The starting design is a 113-residue nanobody that sits against loops and a helix of a bacterial SRPBCC domain-containing protein. All structures and outcomes here are computed predictions, not measurements.

Target: MGNSSSTFEVRVTREFPVPVDSAYAAWTTPELLMQWWGPLGFTCPVANLDVRVGGVSLVAMRAPAQFGGGDMFNTWTYTLVDPPNRLEFEMRFTDANGEAISPADVGIPAGVPDTVPHVVTFASVGEGGSRLSVTEYGYTVEEARDGSQAGLDQCLDKLATLLGDGSTAAVDTRR

Starting design: QVQLQESGGGLVQAGGSLRLSCAASGNISPGDNMGWYRQAPGKEREFVAAILIFGIKNYADSVKGRFTISRDNAKNTVYLQMNSLKPEDTAVYYCASNDLEYWGQGTQVTVSS

This is the structural model for those sequences.
């Protein structure tokens, strides 16, 4: 049971020079997600997506070989799917078959909960642009939240490259 | 632009413990990939342990269960707790970051029988 009164949130906001539909597709199309999911140096070898309420996607990040390698698997269980504006899902740490494991069993530090709720929003901005916001809940240790936020920031840098913008109008994540 | 400084090495009896520290300065983000590597005389530098973004921890098989890597982001410092040390752990231990672009100068660990 998490203690919501003592938790820390990840909150990252980015703007992209592509329509909302394109930003949404990057989160919901396996072939696109596999190109950007995972921090710098990681790859995404698995993206078996089932984007519907109650659906369960299986995704993996592969660590760089020079830092020991290894695949980390997560399931995303969707609690809201509102194309093209909003996704909500619960992330869990799993083995390659999607069976839940403790974060500690894969070396994830204390303060990361077994289930990490995510809210991802997409809004139109200006002529043909979009604003993406990602919020993650349930971290009980500030250091754990900071690490997860840093990792998400790196994933979103790769997303910005995928979406073809040569400039990021990065918005302060503390808004 | 990143500078890494290891400390905590020394001489220890087999079965003993040491804690290595790697202090980082310059442009380093919380959760950047950081690792420990070691080089024994006449051998190539080998991977020991890493702490990755998201806090993921990896260990070489030879140290798994004996060594623990950790990070203090407020101090920009990564630690390697080495327990149940064996003579085979004798080496210069190096800290590295950012896709192995930045390396410290190393700290000697000597485990006597």

Numbering runs sequentially along each chain, without an antibody scheme. The binder's Asn33, Phe47, Ala50, Leu52 and Leu100 gather around target Phe67, and its Asn58 hydrogen-bonds to that loop's backbone. In CDR2, binder Ile53 and Phe54 lie between target Pro39 and the helix carrying Gly151. Each trial edits the best design so far, called the parent.

## Trial 1: Positions 52, 53 and 99

Problem: Binder Leu52 touches target Phe42 and Phe67, Ile53 touches Pro39, Phe42 and the helix, and Asp99 hydrogen-bonds to Gln66. Are leucine 52 to isoleucine, isoleucine 53 to valine and aspartate 99 to glutamate together likely to harm binding?

Solution: No, they are predicted to help, and all three carry forward. Val53 withdraws from the helix and Glu99 loses the hydrogen bond, while the backbones of binder Gly31 and Lys57 gain bonds to target Gln154 and Gly107. This trial alone cannot divide the credit.

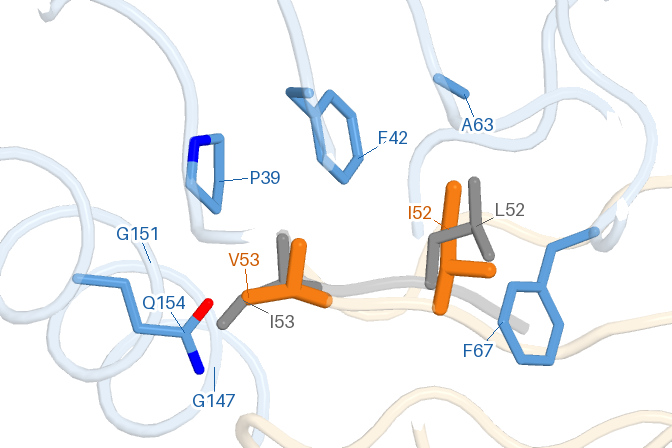
Isoleucine 53 to valine and leucine 52 to isoleucine, old side chains gray and new ones orange, with target Pro39, Phe42 and Phe67 in blue. These views use one predicted model apiece and draw its polar contacts as dashes; the description keeps to bonds found in a majority of the models.

## Trial 2: Position 53

Problem: Binder Val53 rests on target Pro39 and Phe42. Does valine 53 to isoleucine make a worse binder than the parent?

Solution: Yes, it is predicted to be worse. Isoleucine regains target Ala150, Gly151 and Gln154, so more contact need not mean a better fit. Valine probably contributed to the previous gain.

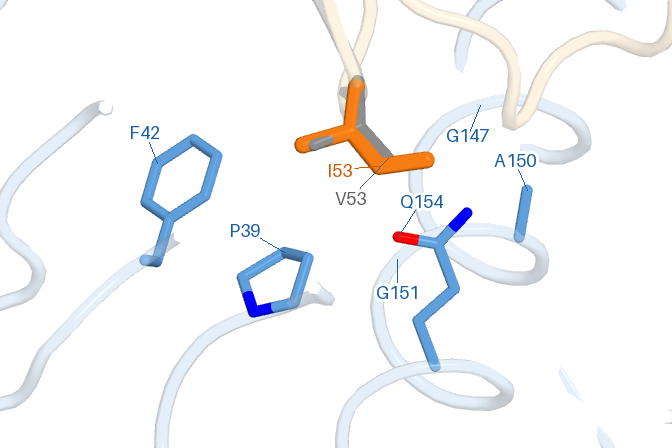
Valine 53 to isoleucine beside target Pro39, Phe42 and Gln154.

## Trial 3: Positions 53, 54 and 57

Problem: Binder Val53 touches target Pro39 and Phe42, Phe54 touches Pro39, Met61 and the helix, and Lys57 bonds to Gly107, backbone to backbone. Could valine 53 to histidine, phenylalanine 54 to threonine and lysine 57 to leucine cost some grip?

Solution: Yes, the modelled grip loosens greatly. Leu57 keeps the backbone bond and His53 trades target Phe42 for a bond to Gln154, but Thr54 only grazes the target. Lost hydrophobic packing is a plausible cause, though no edit is isolated.

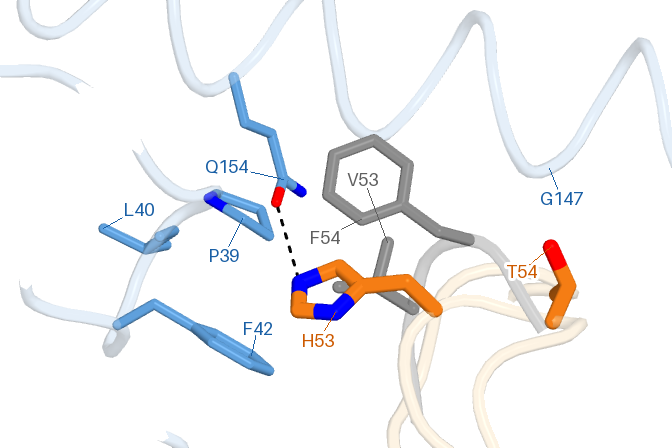
Phenylalanine 54 to threonine and valine 53 to histidine near target Pro39 and Gln154, with the old binder laid onto the new pose.

## Trial 4: Position 52

Problem: Binder Ile52 lies against target Phe42 and Phe67. Would isoleucine 52 to valine be expected to raise or lower binding?

Solution: Lower it, most likely. Valine touches both rings, but binder Lys57 loses its bond to target Gly107. The smaller side chain may seat the loop less well.

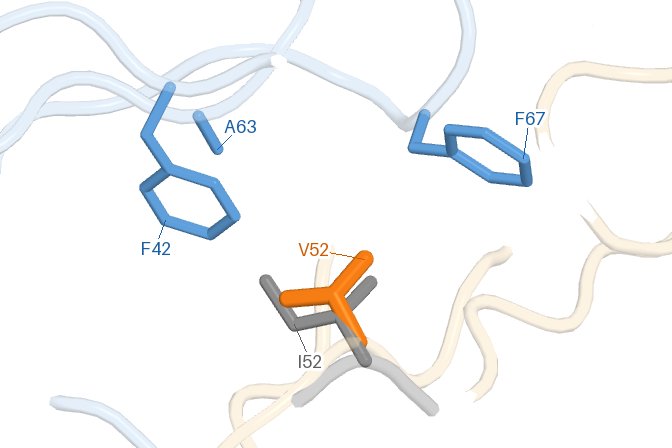
Isoleucine 52 to valine beside target Phe42 and Phe67.

## Trial 5: Positions 53, 58 and 100

Problem: Binder Val53 touches target Pro39 and Phe42, Asn58 bonds to the backbone of Phe67 and Gly69, and Leu100 touches Gln66 and Phe67. Do valine 53 to threonine, asparagine 58 to phenylalanine and leucine 100 to isoleucine improve binding, or are they a liability?

Solution: They are a large predicted liability. Thr53 and Ile100 keep the same partners, while Phe58 lies against the target loop without hydrogen bonds. Those lost bonds are the main suspect, though the edits came together.

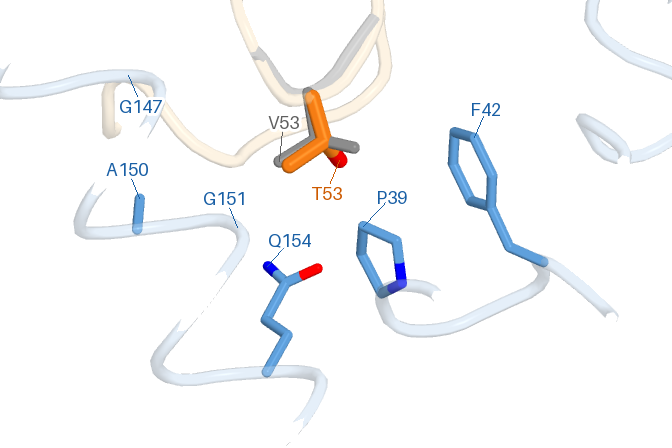
Valine 53 to threonine beside target Pro39 and Phe42.

## Trial 6: Position 33

Problem: Binder Asn33 leans on target Phe67. Before asparagine 33 to alanine goes on the order sheet, does it hurt binding?

Solution: Yes, predicted binding suffers badly. Alanine still reaches target Phe67, but binder Leu100 loses that ring and Gly31 loses its bond to target Gln154. Asparagine may help position its neighbours.

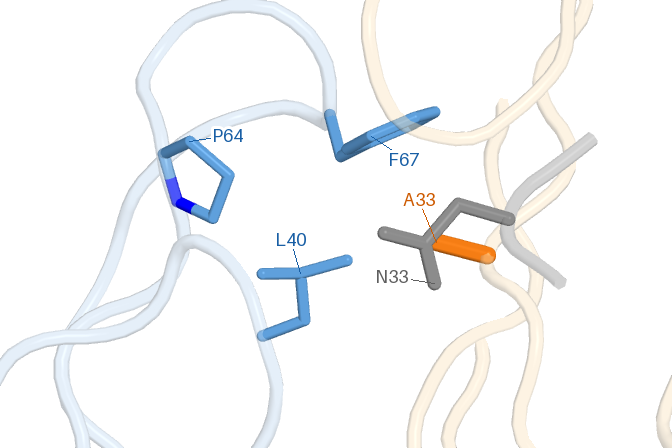
Asparagine 33 to alanine near target Leu40, Pro64 and Phe67.

## Trial 7: Position 52

Problem: Binder Ile52 contacts target Phe42 and Phe67. Is isoleucine 52 to threonine likely to be harmful?

Solution: Yes, it is predicted to be very harmful. Threonine keeps only Phe42, and despite new contacts nearby, binder Val53 loses target Phe42 and Asn58 loses its bond to Gly69. A small polar group probably suits this aromatic patch poorly.

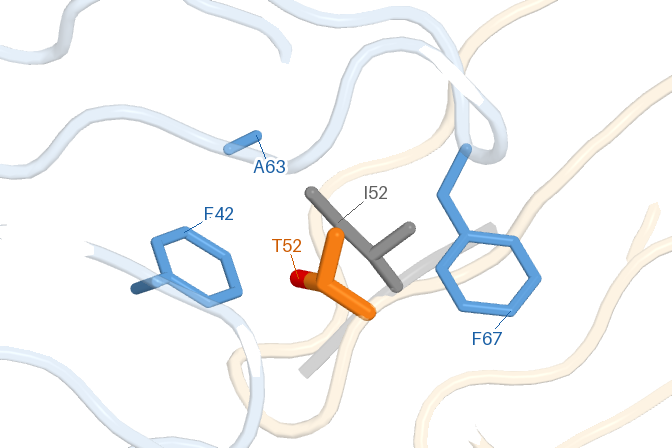
Isoleucine 52 to threonine beside target Phe42 and Phe67.

## Trial 8: Positions 30, 31 and 54

Problem: Binder Pro30 brushes the target helix, Gly31 bonds to its Gln154, and Phe54 touches target Pro39, Met61, Ser148 and Gly151. Is a variant with proline 30 to leucine, glycine 31 to threonine and phenylalanine 54 to leucine worse than the parent?

Solution: Yes, its computed binding is worse. Leu30 finds no stable partner, and Thr31 swaps the hydrogen bond for contact with target Ala150. Leu54 gains a backbone bond to target Gly147 but loses Met61 and Ser148. Any of the edits could be responsible.

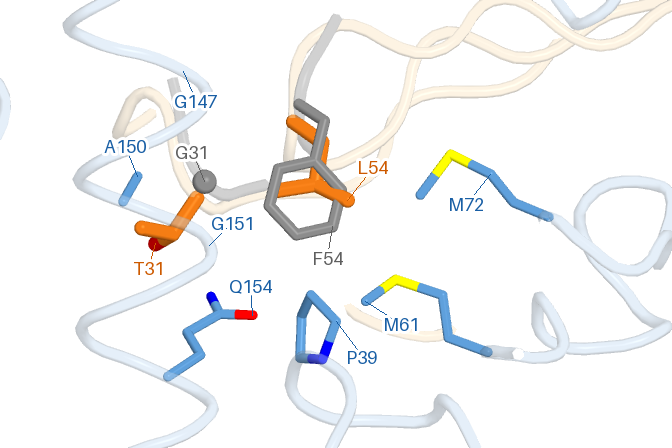
Phenylalanine 54 to leucine and glycine 31 to threonine near target Pro39, Met61 and Ala150.

## Trial 9: Position 53

Problem: Binder Val53 sits on target Pro39 and Phe42. Could valine 53 to phenylalanine cost some grip?

Solution: No, the predicted grip tightens, and this becomes the parent. The ring keeps both partners and adds target Met61, Met72 and Gly151, while binder Phe54 gives up Pro39 and Met61. Binder Asp32 replaces Gly31 in bonding to target Gln154, and Asn33 bonds to target Leu40's backbone. A flat ring apparently reaches the methionines in a way that branched isoleucine cannot.

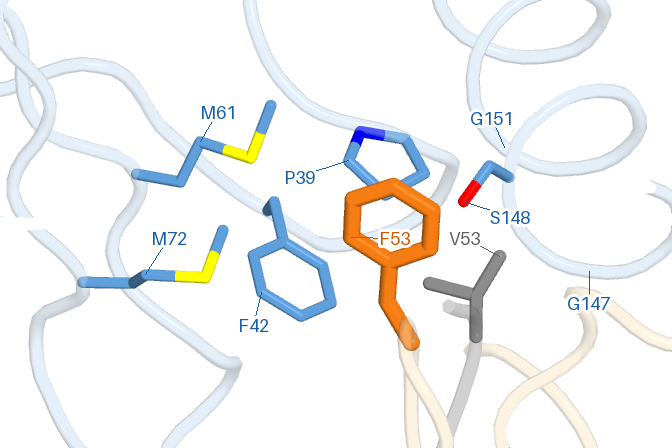
Valine 53 to phenylalanine among target Pro39, Phe42, Met61 and Met72.

## Trial 10: Position 53

Problem: Binder Phe53 spans target Pro39, Phe42, Met61, Met72 and Gly151. Would phenylalanine 53 to aspartate be expected to raise or lower binding?

Solution: Lower it, most likely. Aspartate keeps only Pro39 and Phe42, the pose shifts, and binder Asp32 and Asn33 lose their hydrogen bonds. A charge is probably costly to bury here.

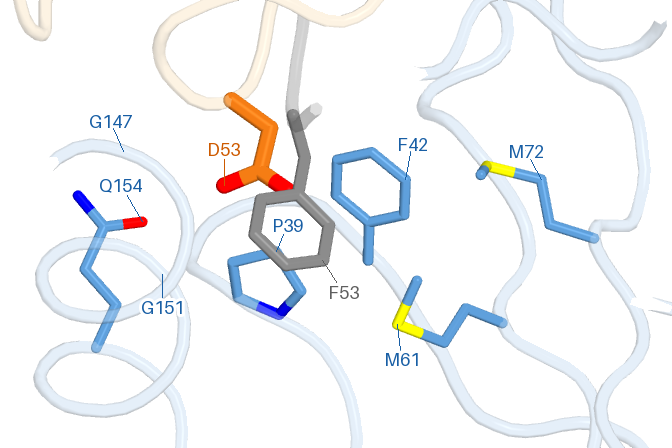
Phenylalanine 53 to aspartate near target Pro39, Phe42 and Met61.

## Trial 11: Position 58

Problem: Binder Asn58 touches target Gly68 and bonds to the backbone on either side. Does asparagine 58 to glycine improve binding, or is it a liability?

Solution: It is a severe predicted liability. The variant cannot be placed reliably, so its contacts are unknown. Glycine has no side chain to make those bonds, which suggests they anchor the binder.

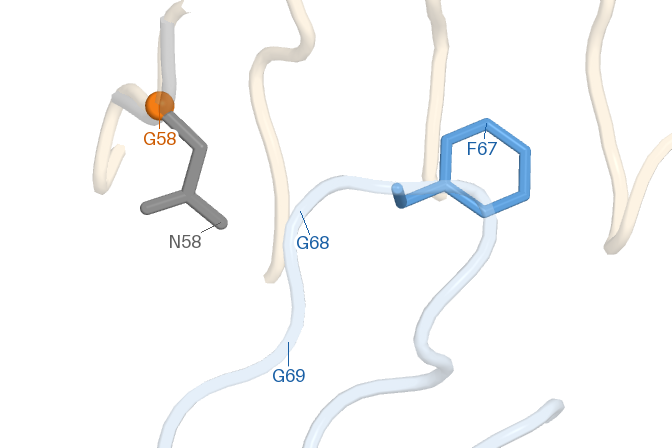
Asparagine 58 to glycine beside target Phe67, Gly68 and Gly69, with the variant laid onto the parent's pose.

## Trial 12: Position 31

Problem: Binder Gly31 now only skims target Ala150 and Gln154. Before ordering glycine 31 to alanine, should we expect it to hurt?

Solution: No, it helps predicted binding and joins the parent. The new methyl group rests on target Ala150, while binder Ile52 loses touch with target Phe67. Alanine may fill a small gap or stiffen CDR1.

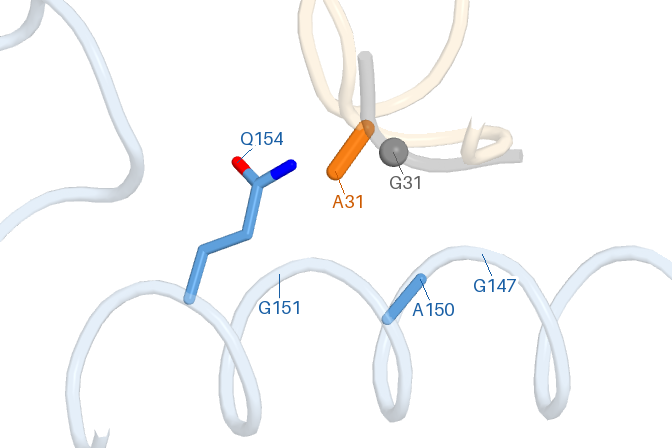
Glycine 31 to alanine beside target Ala150 and Gln154.

## Trial 13: Position 52

Problem: Binder Ile52 now rests on target Phe42 alone. Is isoleucine 52 to phenylalanine likely to harm binding?

Solution: Yes, harm is predicted. The ring adds target Ala63, Pro64 and Phe67, but binder Phe54 loses target Met72 and Phe93. The extra bulk may unseat that neighbour.

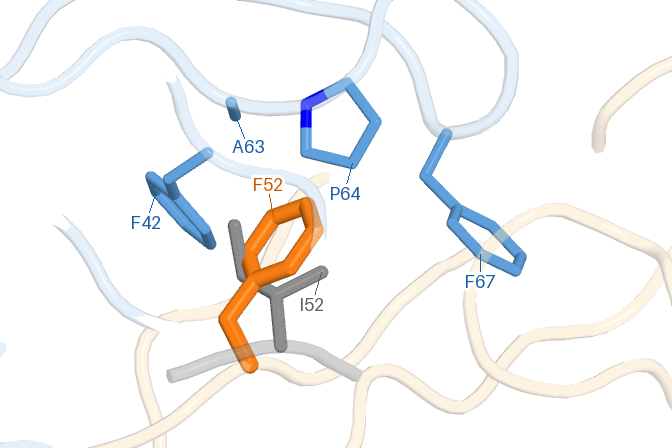
Isoleucine 52 to phenylalanine among target Phe42, Ala63, Pro64 and Phe67.

## Trial 14: Position 52

Problem: With binder Ile52 still against target Phe42, is the isoleucine 52 to leucine variant worse than the parent?

Solution: Yes, its modelled binding is worse. Leucine adds target Phe67, but binder Ile56 loses target Ile108. The two side chains are the same size, so shape probably matters.

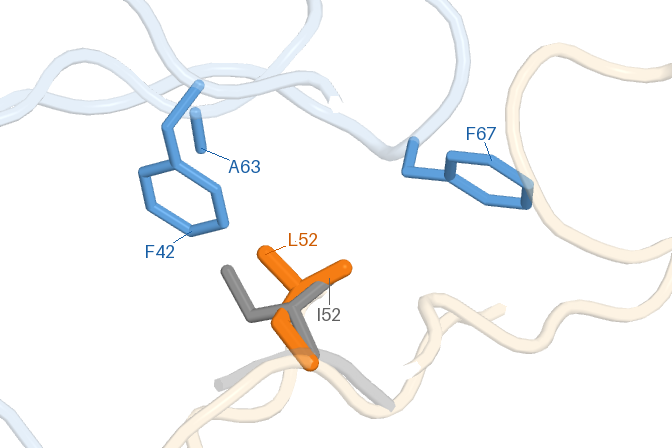
Isoleucine 52 to leucine beside target Phe42 and Phe67.

## Trial 15: Position 55

Problem: Binder Gly55 lightly brushes target Gly107 and Pro109. Could glycine 55 to tyrosine cost some grip?

Solution: Yes, the predicted grip loosens sharply. Tyrosine meets target Met72, Ile108 and Pro109, while binder Phe54 loses target Met72, Phe93 and Ile108. The new ring seems to compete with its neighbour, and the loop may also need glycine's flexibility.

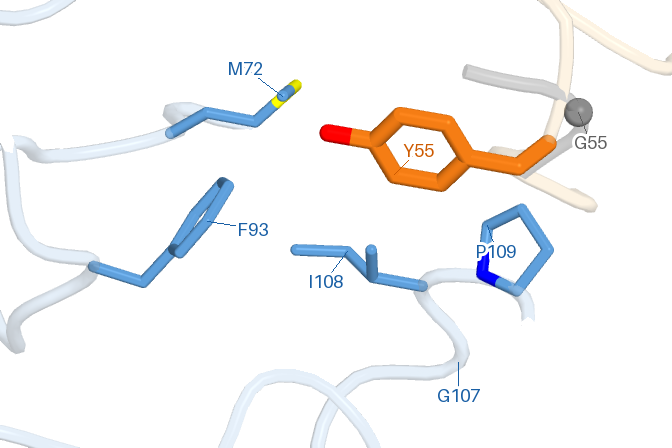
Glycine 55 to tyrosine near target Met72, Ile108 and Pro109.

## What this target wants

The best design comes from trial 12 and is predicted to bind far better than the start. It carries glycine 31 to alanine, leucine 52 to isoleucine, isoleucine 53 to phenylalanine and aspartate 99 to glutamate, the last never tested alone.

Final design: QVQLQESGGGLVQAGGSLRLSCAASGNISPADNMGWYRQAPGKEREFVAAIIFFGIKNYADSVKGRFTISRDNAKNTVYLQMNSLKPEDTAVYYCASNELEYWGQGTQVTVSS

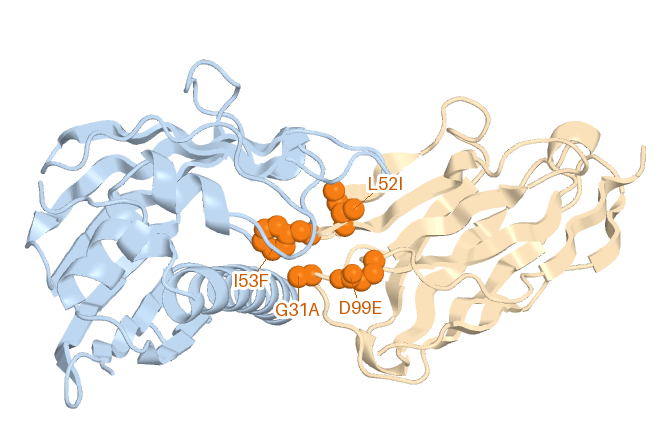
The final complex, target pale blue and binder pale orange, with side chains that differ from the start as orange spheres.

The predictions favor a closely fitted hydrophobic CDR2. Binder Ile52 sits on target Phe42, and Phe53 covers target Pro39, Phe42, Met61 and Gly151. Binder Phe54, only ever changed alongside other edits, reaches target Met72, Phe93, Ile108, Val112 and Ser148.

Around that core, they favor asparagines at binder positions 33 and 58 to hydrogen-bond with the target's backbone, and alanine at 31 against the helix. Binder Phe47, Ala50 and Leu100 enclose target Phe67, while Asp32 and Tyr37 bond to target Gln154 and Gln66.

They disfavor threonine at binder position 52, aspartate at 53, trimming either asparagine, and aromatic bulk at 52 or 55, where new contacts come at a neighbour's expense.